# Side-chain swaps in a minibinder against proteic killer suppression protein

The target is the proteic killer suppression protein of Alphaproteobacteria. Its binding site combines a largely hydrophobic helical face with the N-terminal strand and nearby loops.

Target sequence: MEISFGDARLCAVFNSFRLLCNSYGRDVAHSIIIRMGVLAAAPSLVTVPRKPPISLKAEEGTYSVTLARARRLRFQPWEKGNSASIELEKITAIEIIGVEA

Starting 94-residue minibinder: NIPENKRYDPTGWLLPELKKDPELGREFKEGFAIWAENNYKNFKVKSVEVVEREVDGKKKLFLKLRVIDKKTGKKYIVWAPLAGKDPVEIEPDN

Structure prediction before any mutation:
């Protein structure tokens, strides 16, 4: 999928291995890299596993996947205005919101 | 269209970091084996590689999976992009 960021500062952090590690620590930064890789390779959200260890979850129009240290990576569909019916198969571009505790 | 300054693009930095840290490299590849086997239930993943390729004069980062169809024993290569919007492609592994 195409992956974007709603915040230019978040974009700069996620596009730098050093900044990821400095911002989140080694374990969380490594898990971010792994999950970002899976999200990037997935053609749409339907292909992202709901089972552990990835555990895709949906919450009020946003989605999350599991990171290390009980953290979660939260994101949303990039095209939020197209709401006729949002099936996971139709979500082919996402926007990263952030990292949660 | 996602602006370039707001796009995730691991091209140029991810592959060197995976090579420098073998533990990260193994964890990264394991995550894709899990993803692939959940989505392609007839496939057994034999190997995972991160490959940089030149496409239309640009360096692009791909996941290259070597898989075996469990029913037929036939071998395939699955190509998945790690940036942008290229489709996932499957070809015979000759």
């Amino acid at each position: 999928m195409e992956i974007s960021f709603g915040d230019a500062r978040l974009c700069a952090v996620f596009n730098s291995f050093r900044l990821l590690c400095n911002s989140y620590g080694r374990d969380v930064a490594h898990s971010i890299i792994i999950r970002m890789g899976v999200l990037a390779a997935a053609p749409s959200l339907v292909t992202v596993p709901r089972k552990p260890p990835i555990s895709l979850k949906a919450e009020e129009g946003t989605y999350s996947v599991t990171l290390a240290r009980a953290r979660r990576l939260r994101f949303q569909p990039w095209e939020k205005g197209n709401s006729a019916s949002i099936e996971l198969e139709k979500i082919t571009a996402i926007e990263i919101i952030g990292v949660e505790a | 269209n996602i602006p370039e300054n707001k796009r995730y693009d691991p091209t140029g930095w991810l592959l060197p970091e995976l090579k420098k840290d073998p533990e990260l490299g193994r964890e990264f590849k394991e995550g894709f084996a899990i993803w692939a086997e959940n989505n392609y239930k007839n496939f057994k993943v034999k190997s995972v590689e991160v490959v940089e390729r030149e496409v239309d004069g640009k360096k692009k980062l791909f996941l290259k999976l070597r898989v075996i169809d469990k029913k037929t024993g036939k071998k395939y290569i699955v190509w998945a992009p790690l940036a942008g919007k290229d489709p996932v492609e499957i070809e015979p592994d000759n």

All structures and outcomes here are computed, and none has been confirmed by experiment. Each candidate is built on the running best and compared with it. Residues belong to the binder unless marked as the target's.

## F28R

Phe28, in the second helix, rests on target Ile33, Ile34 and Gly37. If F28R is made, binding is predicted to be poorer. Arginine only grazes target Ile34, probably because a charged group covers this nonpolar patch badly.

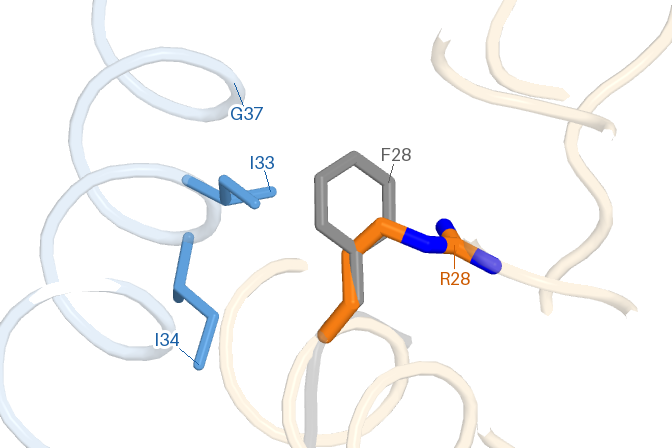
F28R beside target Ile33, Ile34 and Gly37, with the old side chain gray, the new one orange and target residues blue. Each close-up shows one of several predicted models, with close polar atoms joined by dashes; some don't hold up in repeat predictions, and the text doesn't count them.

## N5S/E17Y/L82Y

Loop residues Asn5 and Leu82 respectively brush target Cys11 and cover target Gly37, while Glu17, in the first helix, meets target Phe17. The predicted effect of N5S/E17Y/L82Y on binding is unfavorable. Tyr82 hydrogen-bonds to the backbone of target Gly37, but Ala80 and Val88 lose target Ala41 and Pro43. The ring may displace its neighbors, although no swap is isolated.

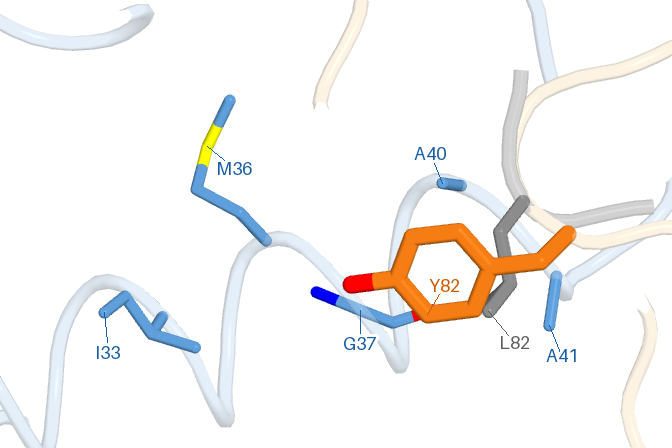
L82Y near target Gly37, Ala40 and Ala41.

## Y8N/D21N/K85Y

In the loops, Tyr8 lies against target Ile3, Phe5 and Met36, Asp21 forms a salt bridge with target Arg26, and Lys85 touches target Glu2. Carrying Y8N/D21N/K85Y, the modelled complex appears far less stable than the running best. Asn8 keeps the same partners and Tyr85 hydrogen-bonds to target Glu2, but the salt bridge disappears. Exchanging a ring for a small amide among nonpolar residues is a plausible cause.

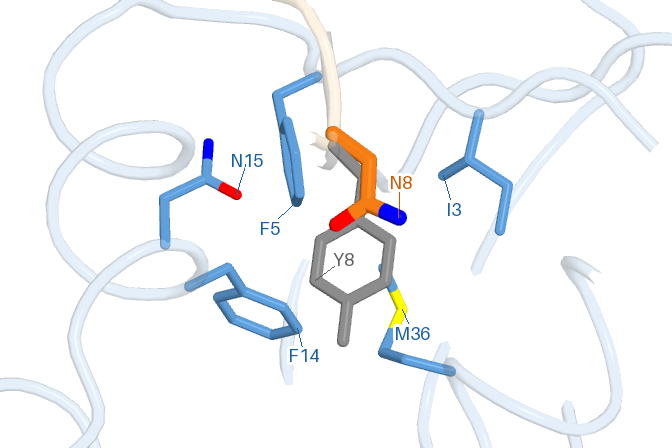
Y8N among target Ile3, Phe5 and Met36.

## N5D/E17Y/K85R

Asn5, Glu17 and Lys85 lie beside target Cys11, Phe17 and Glu2, respectively. In the prediction, N5D/E17Y/K85R seems to hurt binding. The contacts do not explain this, since Arg85 even gains a salt bridge with target Glu2. Both candidates containing Tyr17 fare worse, but both also alter position 5.

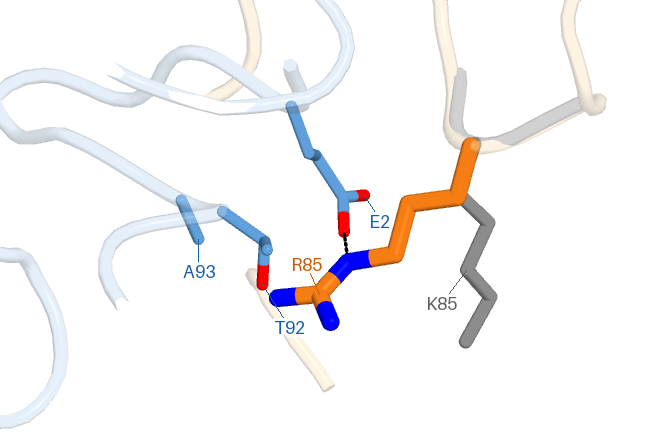
K85R with target Glu2, Thr92 and Ala93.

## Y8W

Besides its side-chain packing, Tyr8 makes a backbone hydrogen bond with target Ile3. The binder bearing Y8W is expected to stick about as well as the running best. Tryptophan keeps that bond and also reaches target Phe14, Asn15, Gly37 and Ala40, so tyrosine may already bury enough surface.

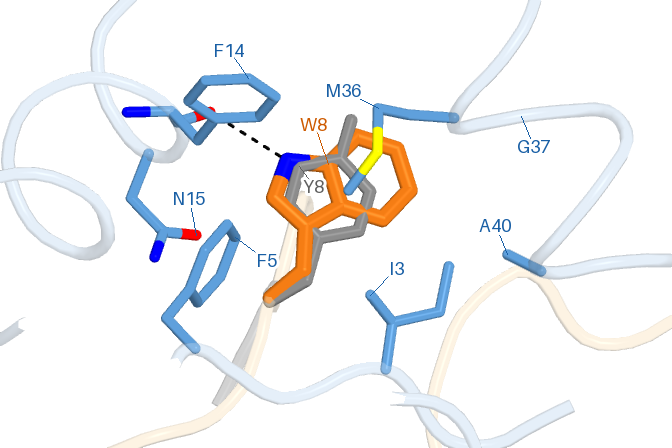
Y8W among target Ile3, Phe5, Phe14 and Met36.

## K6Y

Loop residue Lys6 pairs its backbone with that of target Phe5. If K6Y is made, predicted binding is comparable. Tyrosine adds contact with target Gly6, Asp7 and Ala8, but the retained backbone bond probably matters more.

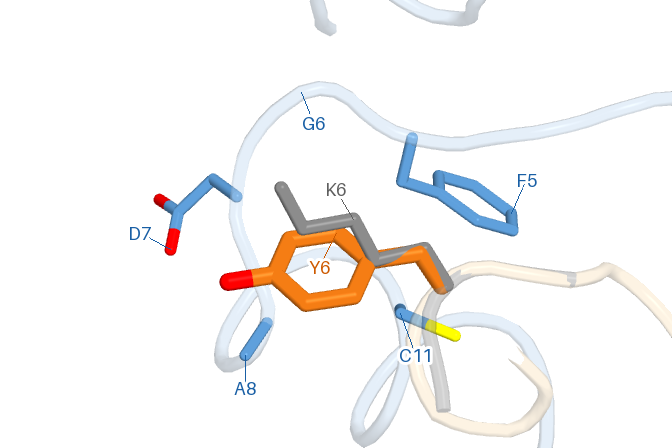
K6Y alongside target Phe5, Gly6, Asp7 and Ala8.

## L24M/N39A/V88P

In the second helix, Leu24 touches target His30 and Asn39 hydrogen-bonds to the backbone of target Thr47; loop residue Val88 meets target Pro43. The computed effect of L24M/N39A/V88P on binding is favorable, and this candidate becomes the running best. Met24 spans target Phe17 and His30, and Pro88 stays on target Pro43. Ala39 loses its hydrogen bond, while Trp35 gains another to target Thr47. Methionine's reach, alanine's helical preference and proline's rigidity could each contribute.

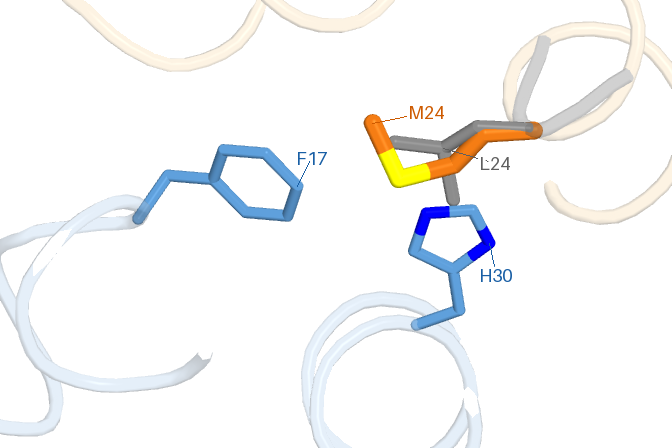
L24M beside target Phe17 and His30.

## F32L

Phe32, in the second helix, sits against target Gly37, Val38 and Ala41. Carrying F32L, the modelled complex appears more stable than the running best, and the swap is kept. Leucine gives up target Ala41, while Leu82 regains target Gly37. A smaller side chain may let the helices settle together more easily.

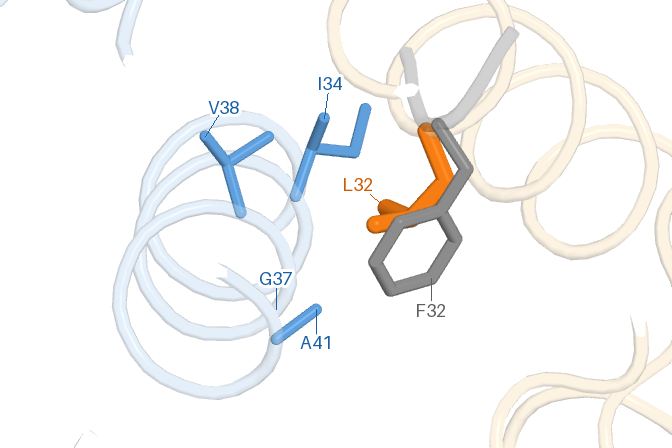
F32L facing target Gly37, Val38 and Ala41.

## G31A

Gly31, in the same helix, scarcely reaches target Ile34 and Val38. G31A seems not to matter for predicted binding. The added methyl only skims target Arg35 and Ile54, presumably burying little.

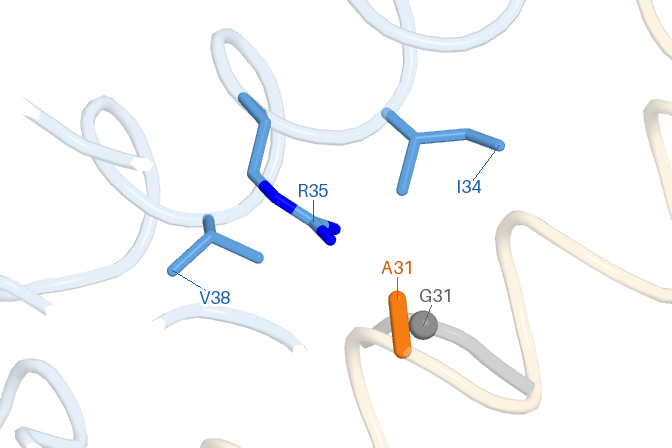
G31A near target Ile34, Arg35 and Val38.

## D9T

Loop residue Asp9 hydrogen-bonds through its backbone to target Asn15. With D9T, the binder is expected to hold about as well as the running best. The bond persists, probably because it needs no particular side chain.

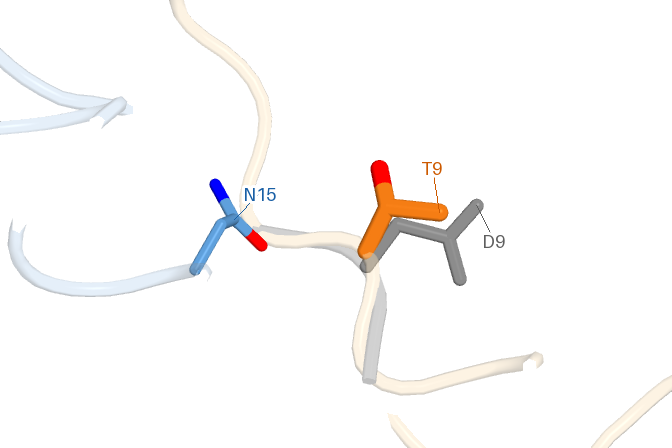
D9T next to target Asn15.

## N5A/M24F/W35F

Asn5 grazes target Cys11, and Met24 touches target Phe17 and His30. Trp35, in the second helix, covers target Val38, Ala41, Ala42 and Thr47. If N5A/M24F/W35F is made, binding is predicted to be comparable. Phe35 keeps the packing without the hydrogen bonds to target Thr47, while Phe24 adds target Ile33 and Ile34. Gain and loss may cancel, or both may be small.

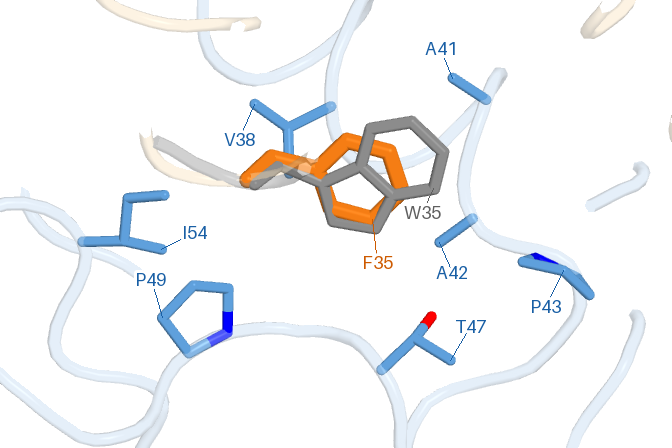
W35F over target Val38, Ala41, Ala42 and Thr47.

## R7Q

Arg7, in a loop, bonds through its backbone to target Asn15. The computed effect of R7Q on binding is neutral. Glutamine preserves that bond and adds one to target Glu2, perhaps worth little in competition with water.

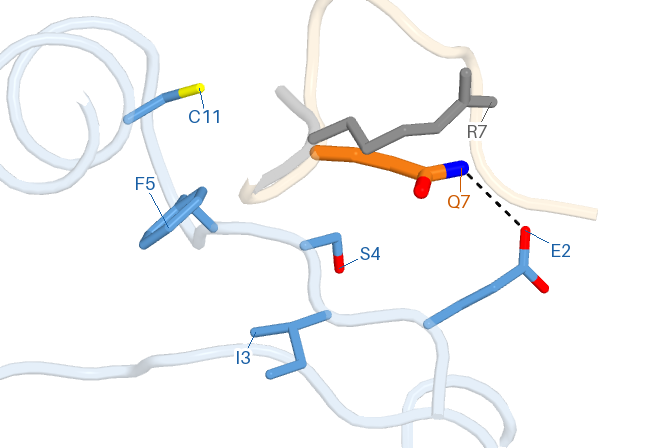
R7Q near target Glu2, Ile3 and Ser4.

## K6N/G31A/L32M

Lys6 pairs with target Phe5, Gly31 lies near target Ile34, and Leu32 contacts target Gly37 and Val38. Carrying K6N/G31A/L32M, the modelled complex appears about as stable as the running best. Asn6 bonds to the backbone of target Phe5, Ala31 makes only glancing contacts, and Met32 keeps leucine's partners, as might follow from their similar size.

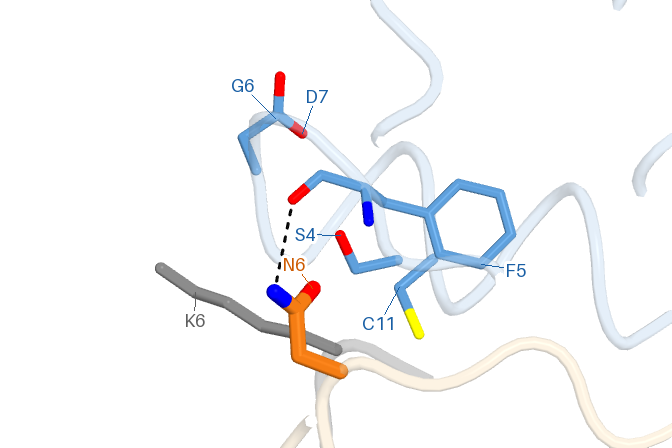
K6N with target Ser4, Phe5 and Gly6.

## I2F

Ile2, in the N-terminal loop, leans on target Glu2, Ser4 and Trp78. I2F seems to leave predicted binding unchanged. The ring also reaches target Ile3 and Ala93, suggesting that extra packing here counts for little.

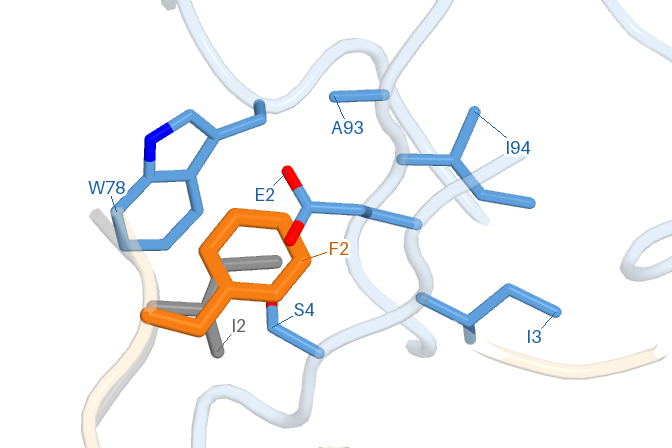
I2F against target Glu2, Ser4 and Trp78.

## K6V/W13E/F28E

Lys6 pairs with target Phe5, loop residue Trp13 lies on target Asn15, Phe17 and Ile33, and Phe28 covers target Ile33, Ile34 and Gly37. The binder bearing K6V/W13E/F28E is predicted to stick far worse than the running best. It cannot be placed reliably, so its contacts are unknown. Two carboxylates replacing rings on a hydrophobic surface are the likeliest cause.

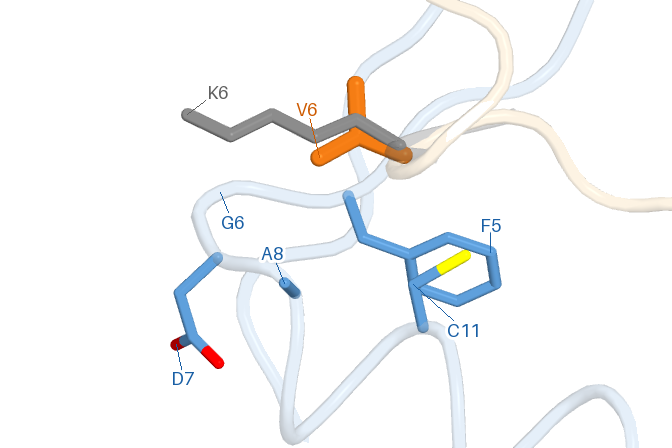
K6V with target Phe5, Gly6 and Asp7.

## I2S/D21T/L32N

Ile2 touches target Glu2, Ser4 and Trp78, Asp21 pairs with target Arg26, and Leu32 meets target Gly37 and Val38. If I2S/D21T/L32N is made, binding is expected to be comparable. Ser2 retains only target Trp78, Thr21 loses the salt bridge, and Asn32 hydrogen-bonds to the backbone of target Val38. The bridge therefore looks dispensable, unless the new bond compensates.

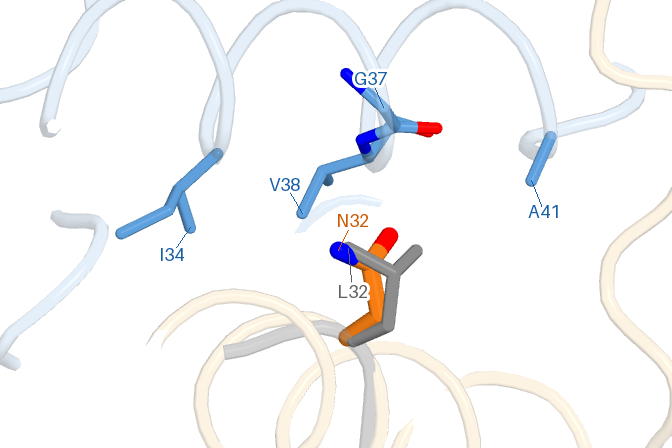
L32N facing target Gly37 and Val38.

## K6N

Lys6 holds target Phe5 backbone to backbone. Evaluated alone, K6N has a neutral predicted effect on binding. Asparagine bonds to and rests against the same residue, which suggests a tolerant position.

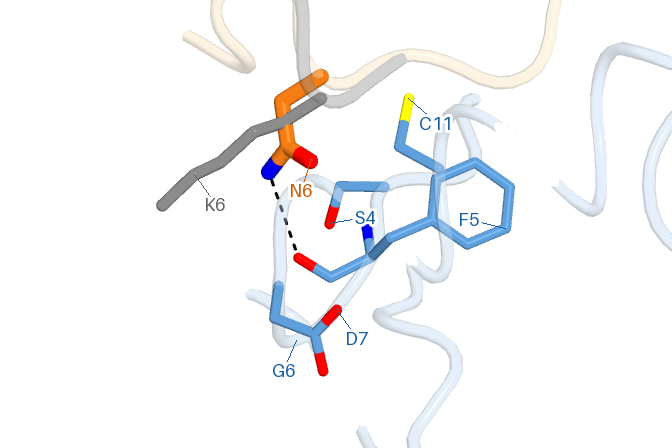
K6N beside target Phe5 and Cys11.

## K6N/M24F/E30R

Lys6 meets target Phe5 and Met24 spans target Phe17 and His30, whereas Glu30, in the second helix, has no lasting target contact. Carrying K6N/M24F/E30R, the modelled complex appears roughly as stable as the running best. Asn6 bonds to target Phe5, Arg30 finds no steady partner, and Phe24 extends to target Ile33 and Ile34. Methionine probably covers this patch adequately already.

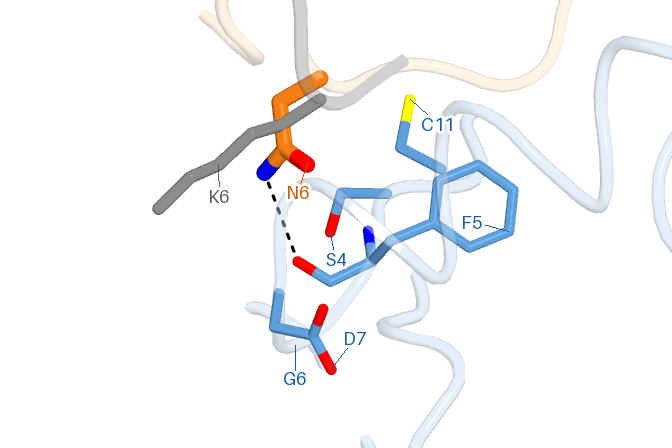
K6N near target Ser4, Phe5 and Asp7.

## The final design and the target's preferences

The overall best carries L24M/F32L/N39A/V88P and is predicted to bind far better than the start.

Final sequence: NIPENKRYDPTGWLLPELKKDPEMGREFKEGLAIWAENAYKNFKVKSVEVVEREVDGKKKLFLKLRVIDKKTGKKYIVWAPLAGKDPPEIEPDN

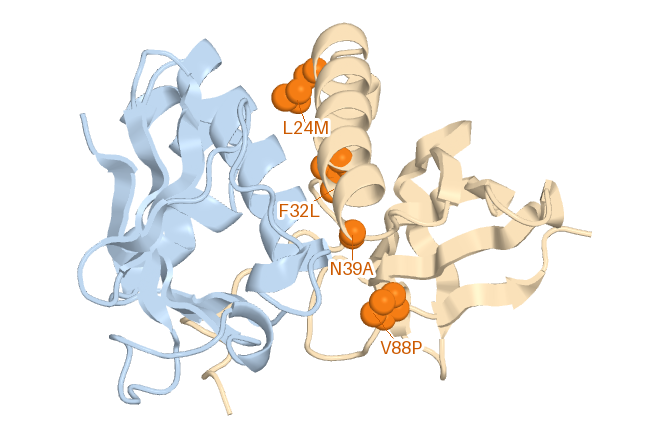
The final complex, with the target pale blue, the binder pale orange and side chains that differ from the start as orange spheres.

The predictions favor hydrophobic cover of the target helix around its Ile33, Gly37 and Val38. Phe28 has the clearest support, while the case for rings at positions 8 and 13 rests on combined swaps. Position 8 accepts tyrosine or tryptophan. Position 32 prefers leucine to phenylalanine, and tolerates methionine or asparagine in combination. Met24, Ala39 and Pro88 are favored as a set, and phenylalanine appears acceptable at 24 and 35.

Positions 6, 7 and 9 make backbone hydrogen bonds and allow other side chains, and added bulk at 2, 6 or 31 brings no predicted gain. The predictions argue against charge at 28 and, less certainly, against charge at 13, a small polar residue at 8 and tyrosine at 17.